A phenylalanine in a surface loop was the landmark of this site, on a nucleoside phosphorylase domain-containing protein from Bdellovibrio sp. Every structure and every change in binding that follows was predicted by computation, and none was observed in an experiment.

Here was the target: MASLDVLLVMALKEESQGQFEAAGLNPFYCGMGAAQAAHYLTRWIFEHQPKQIINLGTAGSRLISTGSLVECTSFIQRVPHSFLPLPSTAIEVKPMTKLKAVRCGSADFVEPDVPITKCEIFDMESYAMAFVCQRMNVKFNAVKYISDQSNKNTMQDWKKNLKLSAAELLSCYREII

And here was the starting binder, a 63-residue minibinder: MIRKLTEEDRAILQGYYDYFREYYRKNGGSDENAAAALLYMALYIYDDPRDAYDVTRQFMASQ

Folding the sequences together gives this model.
């Protein structure tokens, strides 16, 4: 059952495909990238005082098959900006599902040939979300649908898979609440 | 209690804001993007996230 204490967050409205709204849910959409995610989550945490934030969205991976649903339990910032003094260590959270647990690396740009380092999946915002939640003492969990293989076809595959991704994410969310 | 924006806070935030505005100008972004980046940085450098939020908002209101 959905709780007033839980804030459902997605980066882009495209990731829900109207399916969450059709189901009576109202995701908060923060935009792409670390700065937008940090800004809106900080504001929403002060405004709503949630006990938990759940991020649902898409991610790329060179290791995990397109169509897979995974839970992020470790978050890293993959490409530190020289002007942003970000921590070098991962942020760890306890899983809330039985899905495969993965390490997520975030960067502000979609890069088609991203090398495998200390993460199995790639997105643009979940490290910043985890950071804000850690700083503000809010429980954070994230589930990602693997929409692409982090290659030259990433944007095309992402767009093609949005409808199925939204359906899988919605189904997963209903099992959690 | 709202932490008041000091001249030291202003100098630090102005330096970062000017840098972020140039960064986003070069990369197809906006002043709104720069303001969001400023808050993200402030959350890193201020001990209390309420202070980071309040000081950044006061700074942005003065721009």
């Amino acid at each position: 059952m959905a709780s007033l204490d839980v804030l459902l967050v997605m980066a882009l409205k495209e990731e829900s495909q109207g399916q969450f709204e059709a189901a009576g849910l109202n995701p908060f959409y923060c935009g792409m990238g670390a700065a937008q995610a940090a800004h809106y989550l900080t504001r929403w945490i002060f405004e709503h005082q949630p006990k938990q934030i759940i991020n649902l969205g898409t991610a790329g991976s060179r290791l995990i098959s397109t169509g897979s649903l995974v839970e992020c339990t470790s978050f890293i910032q993959r490409v530190p900006h020289s002007f942003l003094p970000l921590p070098s260590t991962a942020i760890e959270v306890k899983p809330m599902t039985k899905l495969k647990a993965v390490r997520c690396g975030s960067a502000d740009f979609v890069e088609p040939d991203v090398p495998i380092t200390k993460c199995e999946i790639f997105d643009m915002e979940s490290y910043a979300m985890a950071f804000v939640c850690q700083r503000m003492n809010v429980k954070f969990n994230a589930v990602k649908y693997i929409s692409d293989q982090s290659n030259k076809n990433t944007m095309q595959d992402w767009k093609k898979n949005l409808k199925l991704s939204a359906a899988e994410l919605l189904s997963c969310y209903r099992e959690i609440i | 209690m709202i932490r008041k924006l000091t001249e030291e806070d202003r100098a630090i935030l102005q330096g970062y804001y000017d840098y972020f505005r140039e960064y986003y100008r070069k990369n197809g972004g906006s002043d709104e993007n720069a303001a969001a980046a400023l808050l993200y940085m402030a959350l890193y450098i201020y001990d209390d996230p309420r202070d980071a939020y309040d000081v950044t908002r006061q700074f942005m209101a003065s721009q």

That phenylalanine was the target's F83, and the binder's first helix rested against it. The second helix lay across neighbouring L84 and the target's helices, while the third met the target's T42, R43 and F46. Each round mutated the baseline, meaning the best design so far, and all mutations were in the binder.

We begin with D48Q, which likely lost on binding against the baseline. This loop position only grazed the target's R135, before and after, and the binder's M41 picked up the target's P85. Removing a negative charge near an arginine may have cost some attraction, but the contacts offered no clear explanation. D48 stayed.

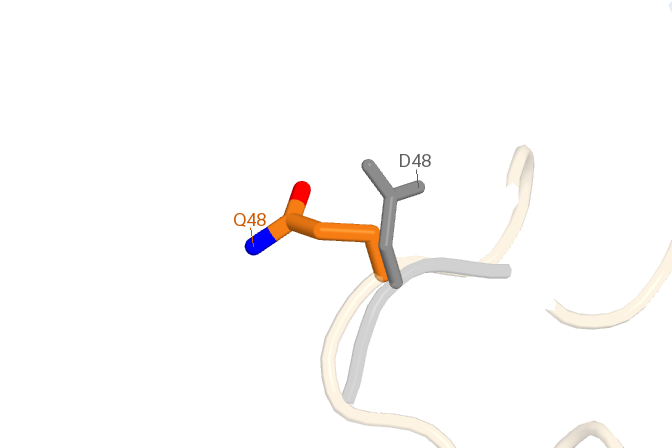
D48Q, with no target residue near enough to draw; in the close-ups, old side chains are gray, new ones orange and target residues blue. In every panel, a dashed line is a polar contact in that particular model; the discussion ignores those that don't recur across predictions.

Round two tried F20L, and all told, the variant was predicted to bind more strongly. In the first helix, phenylalanine had touched the target's F83 and L84, whereas leucine kept only F83. Less contact hardly explained a gain, though the smaller side chain may have fitted the loop more comfortably. This became the baseline.

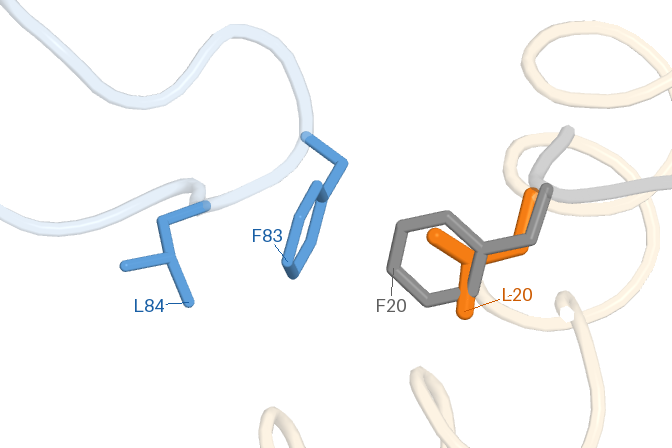
F20L beside the target's F83 and L84.

After A36P and Y40F, in round three, the binder showed a predicted loss in affinity. Both second-helix positions kept their partners, and the binder's N27 and N33 even gained contacts. Proline may have strained the helix, or the tyrosine hydroxyl may have mattered, but the two could not be separated. Neither was kept.

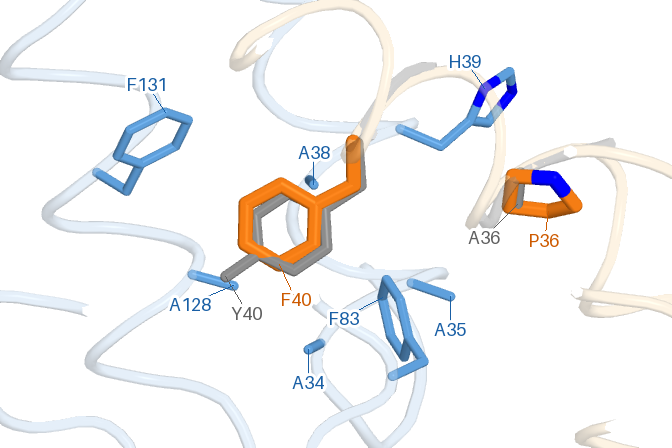
Y40F and A36P among the target's A34, A35, A38, H39, F83, A128 and F131.

Round four paired N33D with L43A, and likely lost heavily to the baseline. No reliable binding pose emerged. In the second helix, N33 had been marginal, while L43 had leaned on the target's F131 and made a backbone hydrogen bond to its R135. Alanine could still offer that backbone, so lost hydrophobic bulk was a plausible cause, though the new charge remained a suspect.

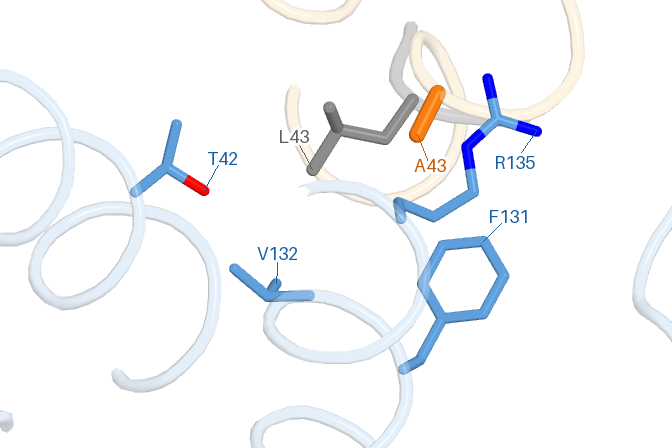
L43A near the target's T42, F131, V132 and R135.

Round five combined M41R with D48Q, and the variant was computed to bind more strongly. Like methionine, the second-helix arginine lay against the target's L84 and P85, but it added a hydrogen bond to the F83 backbone. The binder's Y19 also gained a hydrogen bond to the target's S82, while its Y23 left F83. Since D48Q alone had lost earlier, arginine, with its greasy stem and polar tip, was the likelier source of the gain. Both were carried forward.

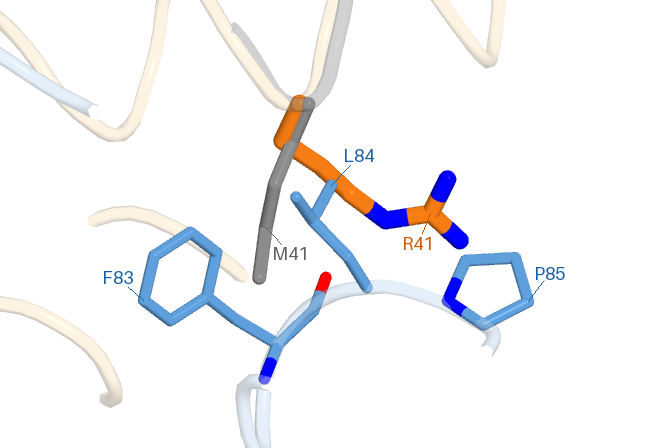
M41R against the target's F83, L84 and P85.

With E32H and A37I, round six brought a large predicted loss in affinity. The variant could not be placed with confidence. E32 had only skimmed the target, but A37, in the second helix, had sat against the target's F83, where a branched isoleucine may have lacked room. The baseline stood.

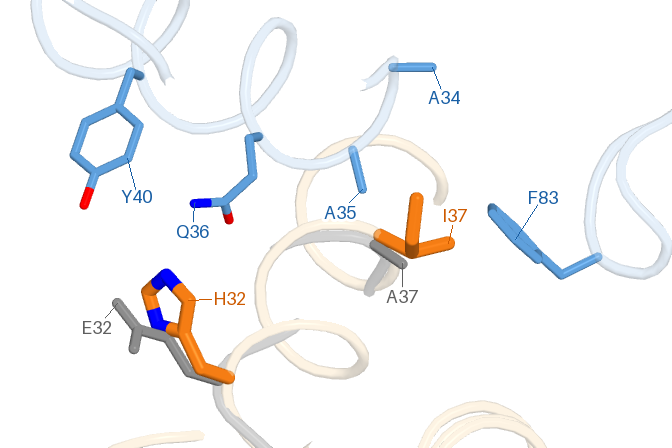
A37I and E32H, laid onto the earlier design's pose, near the target's A34, A35, Q36, Y40 and F83.

Round seven, L39M with V55L, likely won on binding against the baseline. In the second helix, methionine kept leucine's contact with the target's H39 but dropped T42. Position 55, in the third helix, had no lasting target contact either way. The binder's Y40 and R41 gained packing on the target's F83, so the helices may have settled differently, but neither mutation could claim the credit alone. Both joined the baseline.

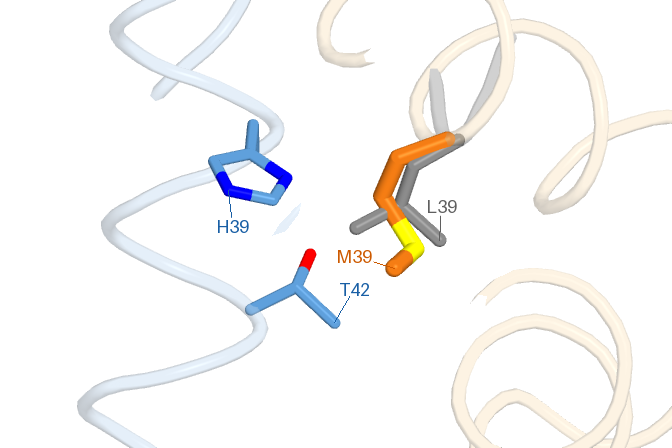
L39M beside the target's H39 and T42.

Round eight tried E32V and R50I, and the variant was expected to bind far more weakly. It had no dependable pose. E32 had been peripheral, whereas R50, in the third helix, had lain against the target's F46. Isoleucine perhaps lacked the reach to cover that ring, although losing the glutamate could also have contributed. Both were dropped.

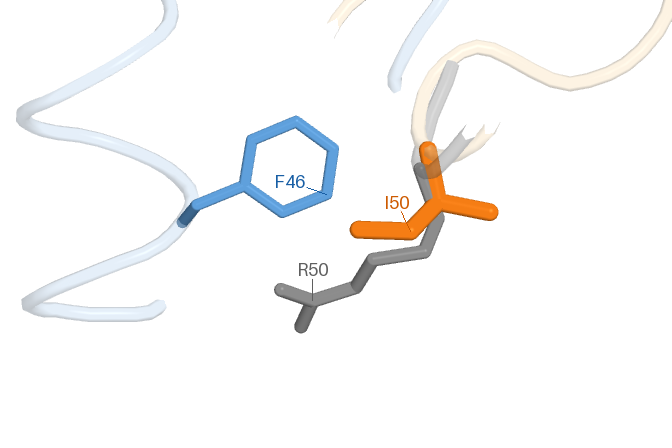
R50I beside the target's F46.

After A37Q and Y44P, in round nine, modelled affinity fell sharply. Again the pose was uncertain. Glutamine added bulk beside the target's F83, while proline removed a ring that had spanned the target's L84, P85 and F131, and risked distorting the second helix. Either could have been enough, and neither was kept.

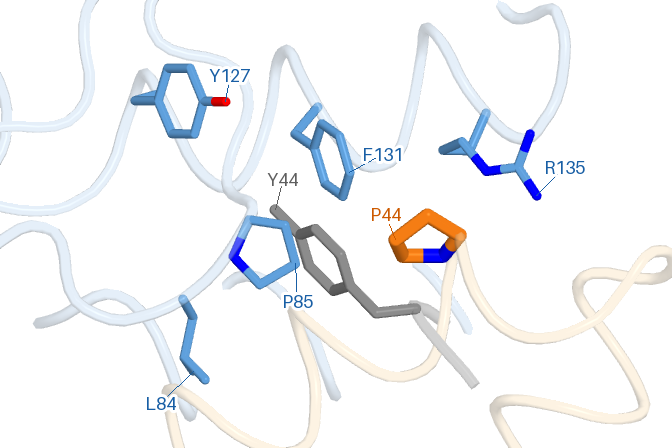
Y44P near the target's L84, P85, Y127, F131 and R135.

Round ten, A37R with R41A, likely lost by a wide margin. No convincing complex formed in the prediction. Alanine could not supply R41's side-chain grip on the target's loop, and an arginine one helical turn earlier evidently did not replace it, perhaps crowding the target's F83 instead. The baseline held.

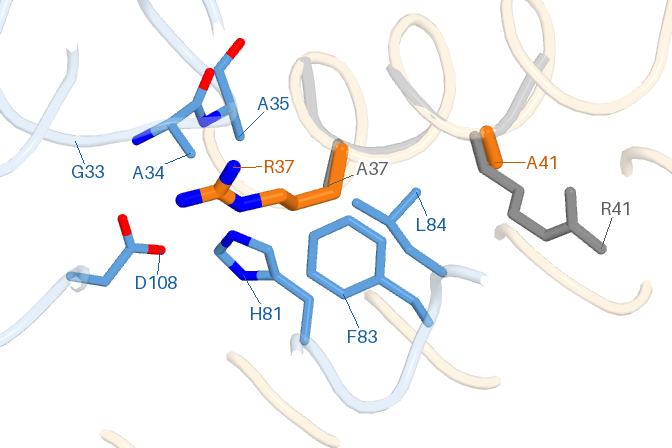
A37R and R41A, laid onto the earlier design's pose, near target residues including A34, H81, F83 and L84.

Round eleven tried Y19F and R41Q, and all told, predicted binding was far weaker. Lacking a hydroxyl, F19 gave up the hydrogen bond to the target's S82 and touched F83 instead. The shorter Q41 kept only the target's L84, losing P85 and both the packing and hydrogen bond at F83. With both polar links to the loop gone together, the blame could not be divided. The pair was discarded.

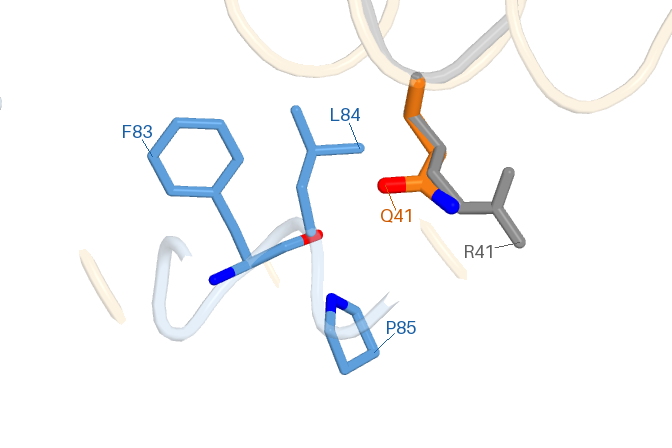
R41Q against the target's F83, L84 and P85.

With A37M and Y40T, round twelve showed a steep computed loss in affinity. No pose could be trusted. The binder's Y40 had nestled among the target's A34, A38, F83, L84, A128 and F131, a hydrophobic pocket that threonine was probably too small to fill. Methionine may also have crowded position 37. Neither went forward.

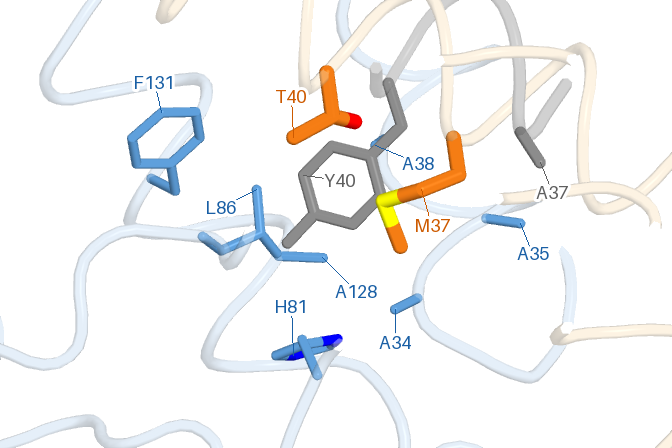
Y40T and A37M among target residues including A34, A38, A128 and F131.

In round thirteen, P49E alone likely lost badly to the baseline. The prediction found no secure placement. At the start of the third helix, proline had fitted against the target's R135 and M136. Glutamate might have paired with that arginine, but the result suggested that a compact, rigid, nonpolar residue mattered more. P49 stayed.

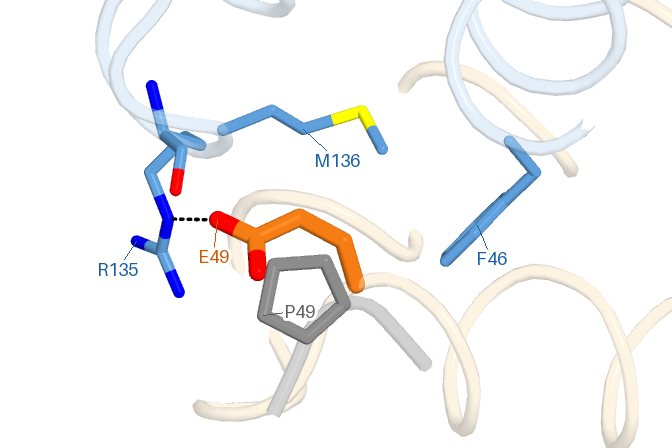
P49E near the target's F46, R135 and M136.

Round fourteen tried Y19H and Y44F, and the variant was predicted to bind about as well as the baseline. Histidine only brushed the target's S82, while phenylalanine preserved tyrosine's contacts with the target's L84, P85 and F131. Unless the effects cancelled, neither hydroxyl was essential, which pointed back to R41Q as round eleven's main problem. The baseline was unchanged.

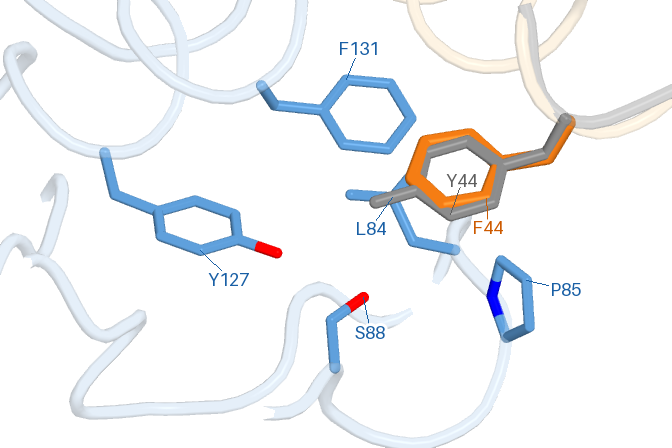
Y44F near the target's L84, P85, S88, Y127 and F131.

After Y24F and Y44R, in round fifteen, the binder showed a large predicted drop in affinity. In the first helix, F24 moved into contact with the target's F83. R44 kept the target's L84 and F131 but lost P85, and the binder's R41 lost its hydrogen bond. A flexible, charged chain seemed a poor substitute for a ring, though Y24F may have shared the blame. Both were set aside.

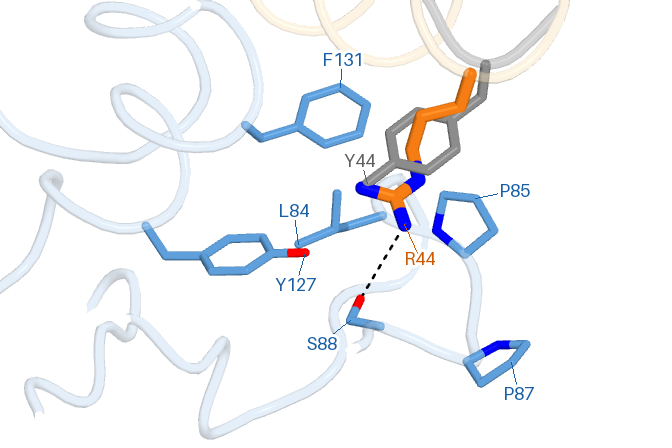
Y44R near the target's L84, P85, P87, S88, Y127 and F131.

Round sixteen, Y44I alone, likely lost heavily against the baseline. Isoleucine reached only the target's F131, and the binder's Y40 and R41 both lost their hold on the target's F83. Hydrophobicity was apparently not enough: a broad ring seemed necessary to bridge the target's loop and helix. Y44 stayed.

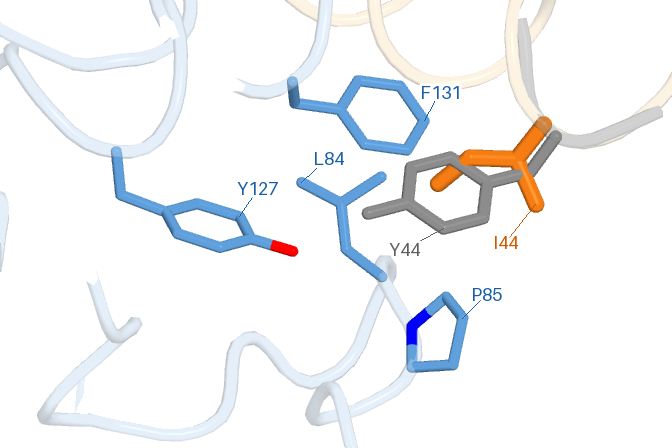
Y44I near the target's L84, P85, Y127 and F131.

The best design was therefore round seven's, carrying F20L, L39M, M41R, D48Q and V55L. It had a confidently modelled interface and was predicted to bind far better than the start.

Its sequence was: MIRKLTEEDRAILQGYYDYLREYYRKNGGSDENAAAALMYRALYIYDQPRDAYDLTRQFMASQ

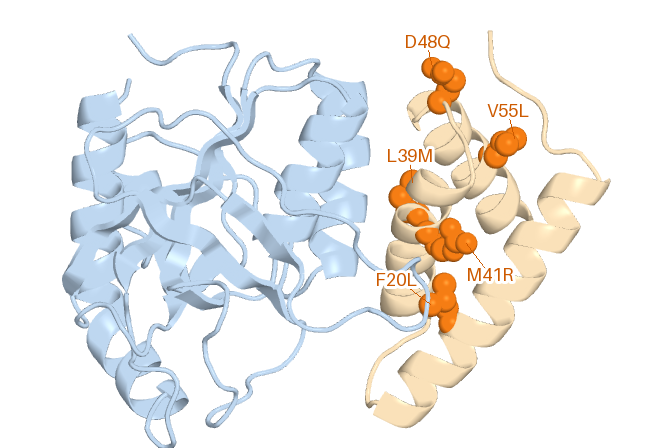
The final complex, with the target pale blue, the binder pale orange and side chains that differ from the start as orange spheres.

So what did this target want? At its F83 loop, the predictions favored leucine at binder position 20 and arginine at 41, long enough to pack and reach the backbone. They favored aromatic rings at 40 and 44, with tyrosine the safer choice at 40. Along the target's helices, the preferred binder kept L43 on F131, P49 on R135 and M136, and R50 and Y53 on F46, with backbone hydrogen bonds from 43, 46 and 47 to R135. Methionine at 39 helped only as tested, alongside leucine at 55.

The clearest things to avoid were glutamate at 49 and a nonaromatic residue at 44. On evidence from paired mutations only, the predictions also argued against enlarging A37, shrinking the side chains at 40, 41, 43 or 50, and putting proline into the second helix.